# A nanobody against the helical face of a RelE/ParE family toxin

The target, a type II toxin-antitoxin system RelE/ParE family toxin from the Terrabacteria group (possibly one domain of it): MIVPKSVARDLKKLPRGDIARLFGTLESLASDPRPPGCVKLKTKDLGEYRVRVGSYRILYDIDDGELAVAIIAVKRRAEDTYKK

The starting nanobody: EVKLVESGGGLVQPGGSLRLSCAASGSGSRSYIMGWYRQTPGKQRDLVADIFLGVDITYGDSVKGRFTISRDNTKNTVYLQMNSLKPEDTAVYYCYGVGSGGRDYWGQGTQVTVSS

Modelled complex:
Amino acid sequence: MIVPKSVARDLKKLPRGDIARLFGTLESLASDPRPPGCVKLKTKDLGEYRVRVGSYRILYDIDDGELAVAIIAVKRRAEDTYKK
Amino acid sequence: EVKLVESGGGLVQPGGSLRLSCAASGSGSRSYIMGWYRQTPGKQRDLVADIFLGVDITYGDSVKGRFTISRDNTKNTVYLQMNSLKPEDTAVYYCYGVGSGGRDYWGQGTQVTVSS
Repeated sequence: MIVPKSVARDLKKLPRGDIARLFGTLESLASDPRPPGCVKLKTKDLGEYRVRVGSYRILYDIDDGELAVAIIAVKRRAEDTYKK
Repeated sequence: EVKLVESGGGLVQPGGSLRLSCAASGSGSRSYIMGWYRQTPGKQRDLVADIFLGVDITYGDSVKGRFTISRDNTKNTVYLQMNSLKPEDTAVYYCYGVGSGGRDYWGQGTQVTVSS
């Protein structure tokens, strides 16, 4: 699993309980990149896939050839709505 | 149930080097923060270095440029390479981690002594 440094810095700012939940999902994506509830997105600028974790969304790409998941962004639902 | 085990401490002369290791084991041992703190008698624990999500590294000011933290993802192990050691680096070094449940884990500590 690949996590950009910018994404890690954004996650570090979140409440500790939220980081723990998001980390649990990130670990699960490494072994099952297409879990129930993942959504394939139309626009690759936002990543190929999205999963929800509480009030957050994880945006990511899957490389089936390398069996790797690349994290693109982690966004809060309300923040995304106002900032788009 | 997470266990952190430090190794690599000892006595070294000023200007010398040591490499500390910390292996994490047990249920829930995957951690999003792993790193090192140090403590001298009568003082609080000070951050030496940590890694967030395996990519975002922070160093304490007094060790920056001399110490290097790294992580072996295949072994769930974190390392601290300590170069250009000074008597002021003498302390008990604790491995530290924060796991998937947000729970803190501490090692038992390993003594590092820098003396001629």

The site was mostly helical. Target Ala8, Leu11, Ile19, Ala20 and Phe23 formed a hydrophobic patch, bordered by basic Lys5, Arg9, Lys12 and Arg16 and acidic Glu27. Numbering runs sequentially along each chain, without an antibody numbering scheme.

All structures and binding outcomes here were predictions, with no affinity measurements behind them. Each design was made from the best one so far, the incumbent, and compared with it.

## The hydrophobic patch and Arg16

The first design, F52E in CDR2, was strongly disfavored by the calculation. Binder Phe52 had packed against target Ala8, Leu11, Lys12 and Ile19, whereas the glutamate variant could not be docked reliably. Although Lys12 offered an opposite charge, a carboxylate was probably a poor substitute for a ring among mostly nonpolar neighbors.

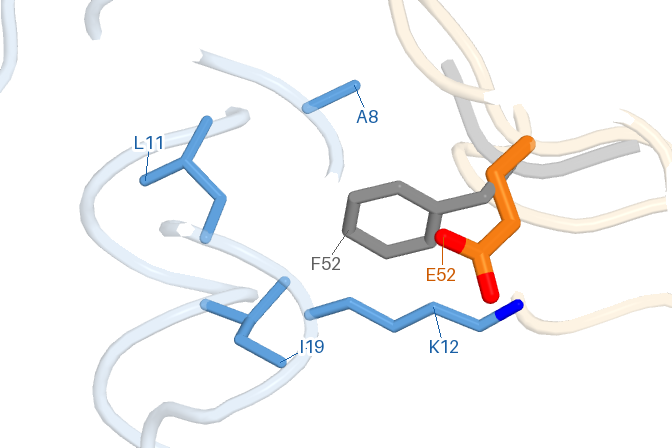
F52E laid onto the earlier pose beside target Ala8, Leu11, Lys12 and Ile19, with the old side chain gray, the new one orange and target residues blue. Throughout, dashed lines are the polar contacts of just the one model drawn; the discussion ignores those that don't recur across predictions.

V98R, in CDR3, was predicted to improve binding and became the incumbent. Valine had only grazed target Arg16, while the longer arginine packed against it. That brought two positive charges together, so the contacts explained the gain only partly. Arginines can stack, however, and binder Asp104, salt-bridged to Arg16, may have offset the repulsion.

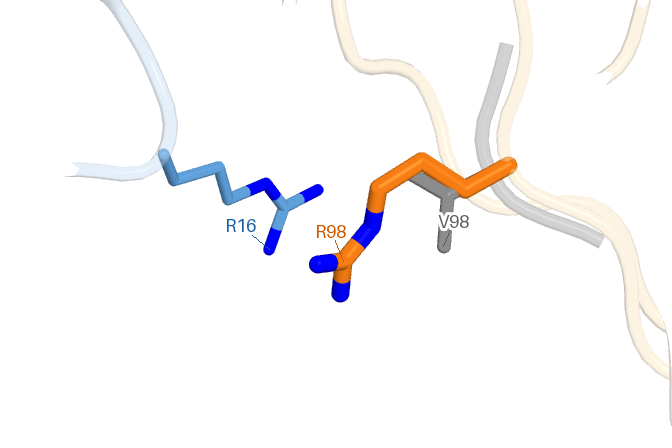
V98R beside target Arg16.

With Y32W and G102S together, predicted affinity was much lower. Binder Tyr32 in CDR1 had rested on target Ile19, Ala20 and Phe23, and the backbone of Gly102 had hydrogen-bonded to target Arg16. The variant had no dependable pose. Tryptophan may have fitted poorly, or serine may have altered the CDR3 backbone.

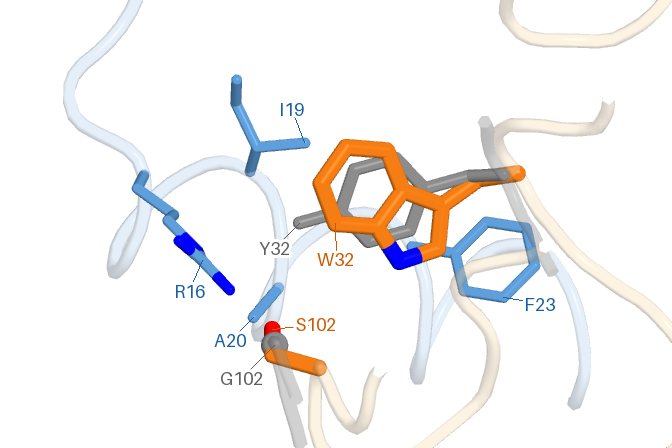
Y32W and G102S with target Arg16, Ile19, Ala20 and Phe23.

R103E left predicted binding essentially unchanged and was not kept. Arginine and glutamate alike only brushed target Arg16 from this CDR3 position, which suggested that a complementary charge adds little unless it is placed to engage its partner.

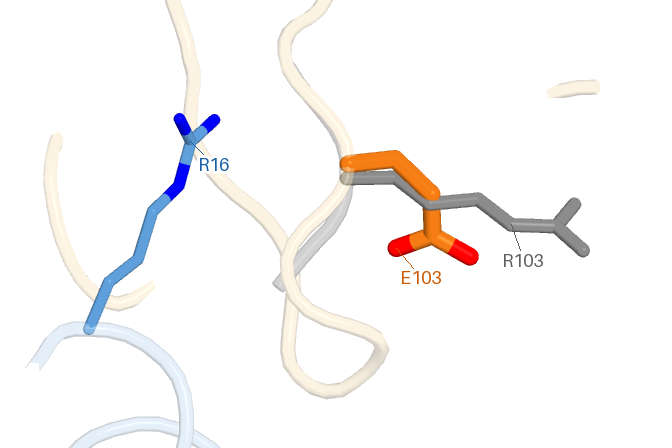
R103E near target Arg16.

## CDR1 and CDR2 around Phe23 and Lys12

Combining R30Y with R98N made the modelled interaction far weaker. Binder Arg30 had lain against target Glu27, and Arg98 against target Arg16. Tyrosine removed a positive charge beside an acid, and asparagine shortened the reach toward Arg16. Either could have explained why no convincing complex emerged.

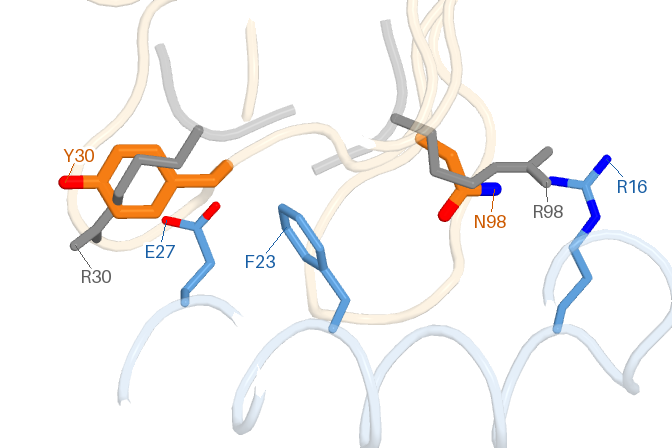
R30Y and R98N with target Arg16, Phe23 and Glu27.

The design carrying S31A and F52E was far inferior by the score. Binder Ser31 had been only marginally in touch with target Phe23, while Phe52 had covered the patch around Leu11. The pose was again uncertain, and since F52E had done that alone, little could be learned about alanine.

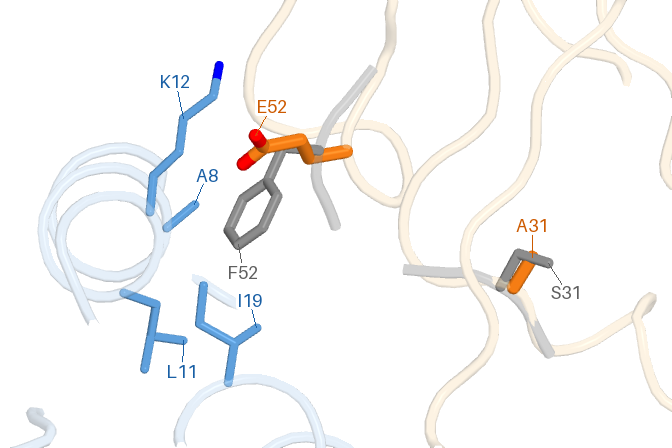
F52E and S31A laid onto the earlier pose, with target Ala8, Leu11, Lys12 and Ile19.

S31A paired with Y32G was predicted to impair binding severely, and no reliable pose was found. Glycine left no side chain where binder Tyr32 had covered target Ile19, Ala20 and Phe23. That seemed a likelier cause than trimming the peripheral Ser31, though neither was tested alone.

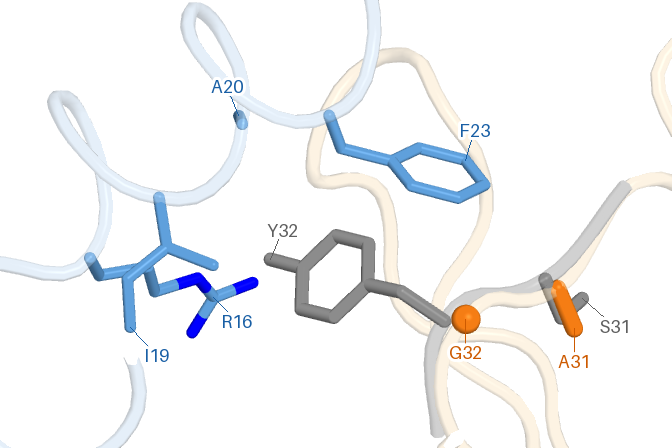
Y32G and S31A laid onto the earlier pose, with target Arg16, Ile19, Ala20 and Phe23.

The calculation heavily disfavored Y32V with D56N. In the incumbent, binder Asp56 in CDR2 formed salt bridges with target Arg9 and Lys12. Asparagine gave up that charge, while valine offered the patch around target Phe23 much less surface than tyrosine had. The variant could not be placed with confidence.

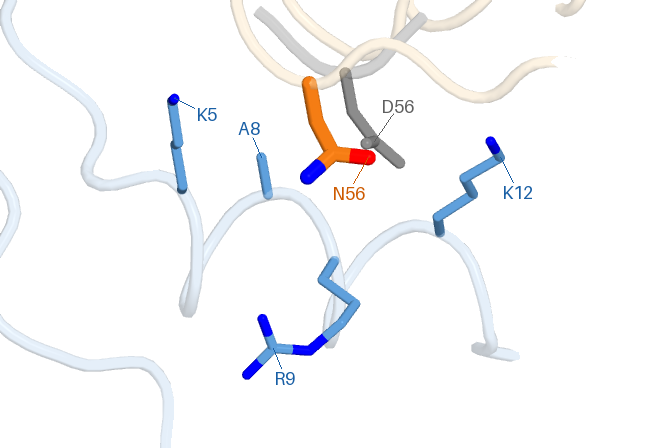
D56N with target Lys5, Ala8, Arg9 and Lys12.

For L53I plus D104Y, predicted affinity fell sharply and the binding mode became uncertain. Binder Leu53 had nestled against target Ala8, Leu11 and Phe23, and Asp104 had paired with target Arg16. Isoleucine branches closer to the backbone and may have fitted less well, while tyrosine could not preserve the salt bridge.

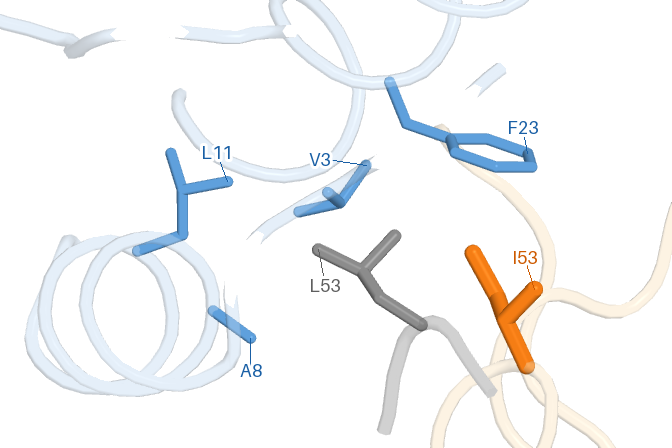
L53I laid onto the earlier pose, with target Val3, Ala8, Leu11 and Phe23.

R30Y and L53R gave a much weaker modelled interaction, without a trustworthy pose. The pair took binder Arg30 away from target Glu27 and put a charge where leucine had met target Ala8, Leu11 and Phe23. Burying arginine among nonpolar groups is usually costly, though its share of the loss was unknown.

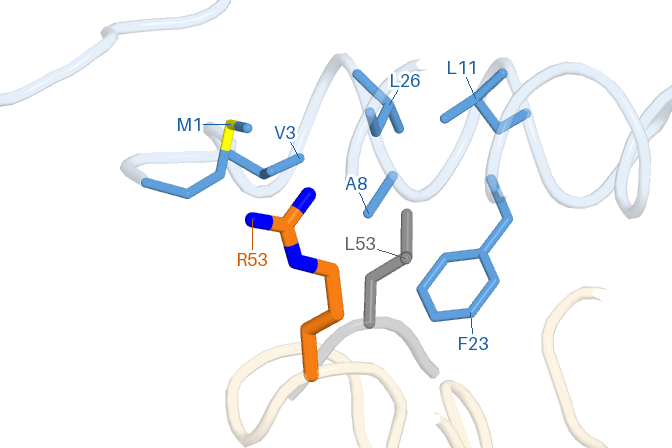
L53R laid onto the earlier pose, with target Met1, Val3, Ala8, Leu11, Phe23 and Leu26.

S31F with D56I was superior by the score, and both mutations passed into the new incumbent. Binder Phe31, like serine before it, scarcely reached target Phe23. Ile56 exchanged aspartate's salt bridges to target Arg9 and Lys12 for packing on Lys5, Ala8 and Arg9. Lysine and arginine have hydrocarbon stems that can support a nonpolar residue, and exposed salt bridges often contribute little. The contacts thus pointed toward Ile56, although no design isolated it.

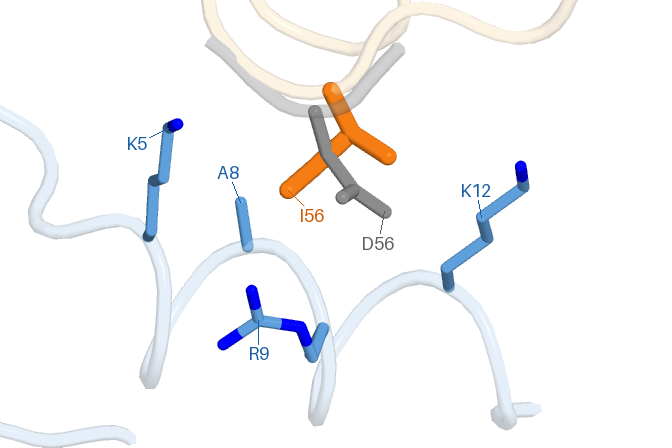
D56I with target Lys5, Ala8, Arg9 and Lys12.

## The Ile19 surface and its charged border

Y32L together with R98D was predicted to impair binding greatly. Leucine replaced the binder's ring on target Ile19, Ala20 and Phe23, and aspartate replaced the arginine lying against target Arg16. No credible pose resulted, so an opposite charge at position 98 was not enough to sustain this combination.

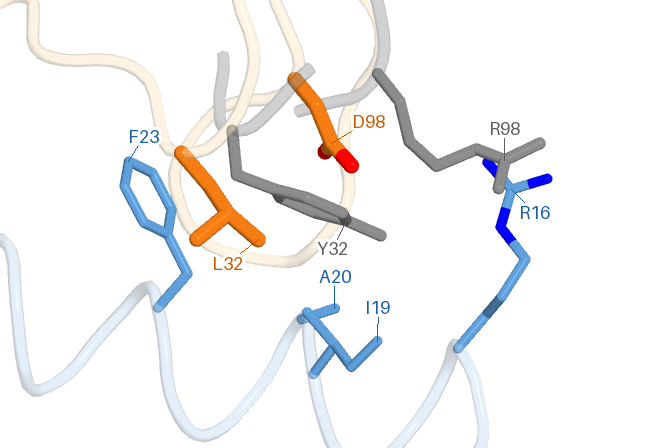
Y32L and R98D with target Arg16, Ile19, Ala20 and Phe23.

Predicted affinity was also far lower for Y32G with D104N, which had no well-defined pose. Glycine removed the binder's packing against target Ile19, Ala20 and Phe23, while asparagine neutralized a salt-bridge partner of target Arg16. Both losses could have contributed.

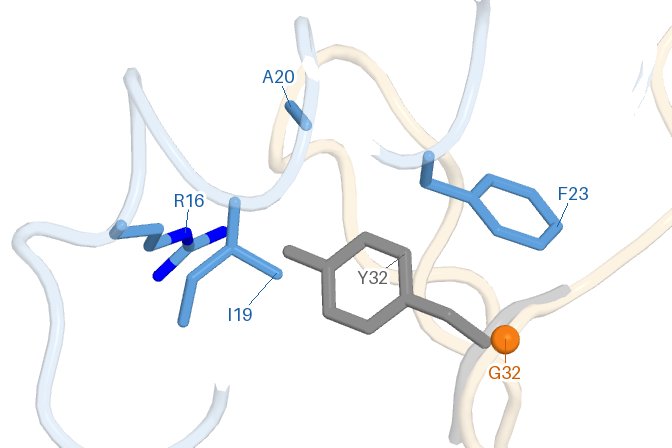
Y32G laid onto the earlier pose, with target Arg16, Ile19, Ala20 and Phe23.

## The Lys5 end of the site

F31W combined with T58V was markedly inferior by the score. The nanobody adopted a different pose, in which Trp31 had no consistent target contact, where Phe31 had skimmed target Phe23. Binder Thr58 had hardly touched target Lys12, whereas Val58 packed on Val3, Lys5 and Ala8. Those new contacts belonged to a rearranged complex and did not add up to a better interface.

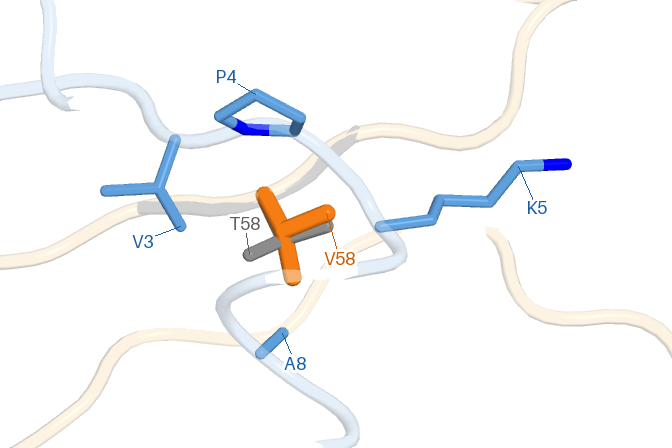
T58V with the old binder laid onto the new pose, beside target Val3, Pro4, Lys5 and Ala8.

The modelled interaction became much weaker with I56L and R98Y. Binder Leu56 kept contact with target Ala8 and Arg9 but lost Lys5, and Tyr98 packed on target Arg16 as arginine had. Elsewhere, binder Ser100 gained packing on target Phe23, while Gly102 lost its backbone hydrogen bond to Arg16. The lost contacts may have mattered, though such modest shifts did not clearly explain so large a drop.

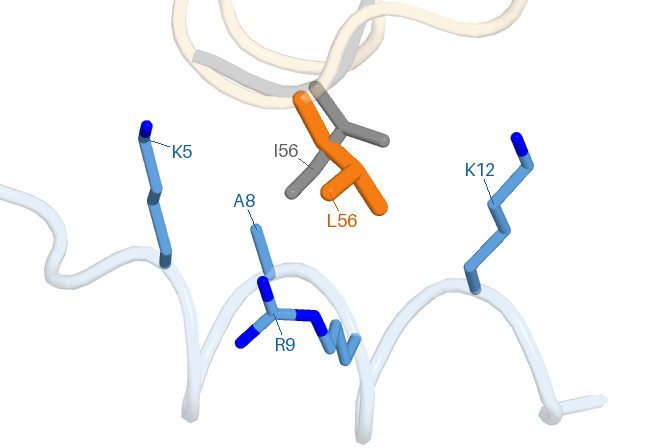
I56L with target Lys5, Ala8, Arg9 and Lys12.

## From the Leu11 patch to CDR3

F52D with R98E was strongly disfavored by the calculation, and its placement was unreliable. Aspartate removed the binder's ring from target Ala8, Leu11, Lys12 and Ile19, much as glutamate had earlier. That likely cost obscured any effect of exchanging Arg98 for an acid beside target Arg16.

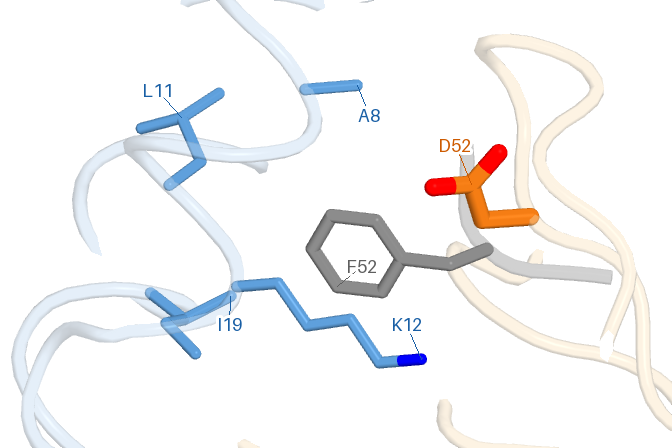
F52D laid onto the earlier pose, with target Ala8, Leu11, Lys12 and Ile19.

Y32H and R98K together lowered predicted affinity steeply and left the pose in doubt. Histidine is smaller and more polar than the tyrosine that had covered target Ile19, Ala20 and Phe23. Lysine kept arginine's charge beside target Arg16 but lacked its flat, stackable end. Even these fairly conservative mutations were not tolerated as a pair.

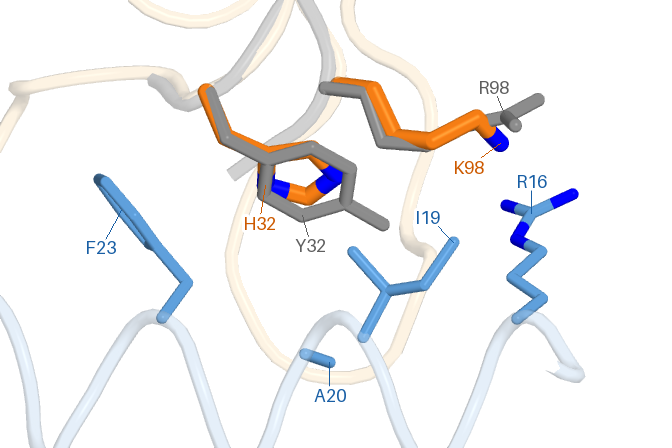
Y32H and R98K laid onto the earlier pose, with target Arg16, Ile19, Ala20 and Phe23.

The design with F52W and T58L was predicted to impair binding badly, and no secure complex was modelled. Binder Thr58 had made only glancing contact with target Lys12, so suspicion fell more on tryptophan, perhaps too bulky for the space Phe52 filled by Leu11 and Ile19. An effect of leucine could not be excluded.

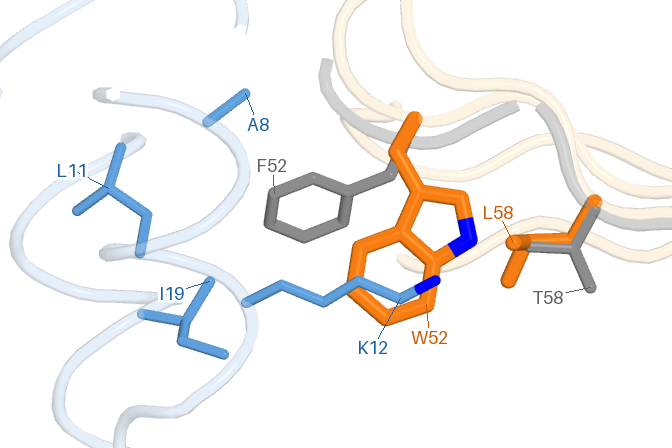
F52W and T58L laid onto the earlier pose, with target Ala8, Leu11, Lys12 and Ile19.

G101D with G102D made the modelled interaction stronger, and this design became the incumbent. Binder Gly101 had grazed target Ala20, and Asp101 had no lasting target contact. Asp102 retained glycine's backbone hydrogen bond to target Arg16, added a salt bridge to it, and packed on Arg16 and Ala20. A well-placed acid at 102 was the plausible source of the gain, though the two mutations were never separated.

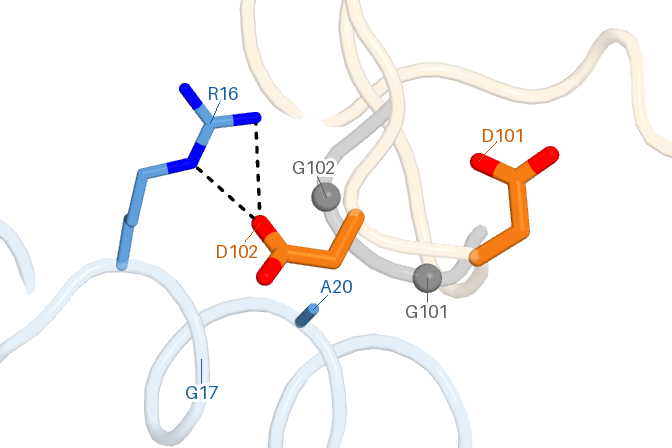
G102D and G101D with target Arg16, Gly17 and Ala20.

## What this target wants from a binder

The best design overall carried S31F, D56I, V98R, G101D and G102D: EVKLVESGGGLVQPGGSLRLSCAASGSGSRFYIMGWYRQTPGKQRDLVADIFLGVIITYGDSVKGRFTISRDNTKNTVYLQMNSLKPEDTAVYYCYGRGSDDRDYWGQGTQVTVSS

Its predicted affinity was far higher than that of the starting nanobody, and its interface was modelled with confidence.

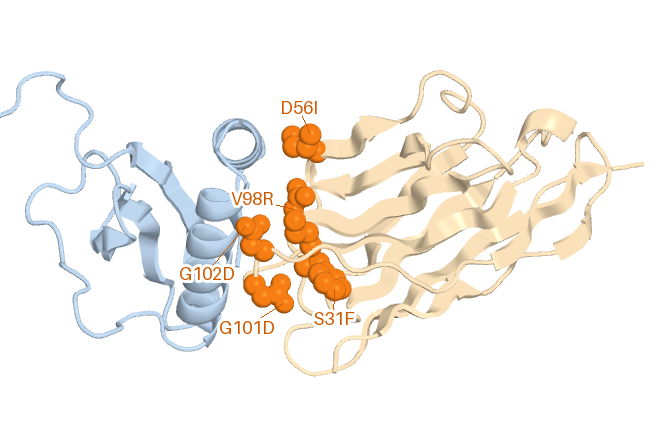
The whole final complex, with the target pale blue, the binder pale orange and side chains that differ from the start as orange spheres.

The predictions favored a closely fitted hydrophobic core: binder Tyr32 on target Ile19, Ala20 and Phe23, Phe52 on Ala8, Leu11, Lys12 and Ile19, and Leu53 on Ala8, Leu11 and Phe23. Beside it they favored nonpolar Ile56, which in the final model lay against target Lys5, Ala8 and Lys12.

At the rim, the preferred design paired binder Arg30 with target Glu27 and surrounded target Arg16 with salt bridges from Asp102 and Asp104, a backbone hydrogen bond from residue 102 and packing from Arg98. Binder positions 31, 101 and 103 made little direct contact.

The predictions argued against putting charge into the core or changing the size and shape of its side chains. Every design that altered binder position 32, 52 or 53 fared far worse, as did every one that replaced Arg30, Arg98 or Asp104, although only F52E among these was tested alone. They favored keeping that core intact and adding charge or packing at its edge, where a side chain could actually reach its partner.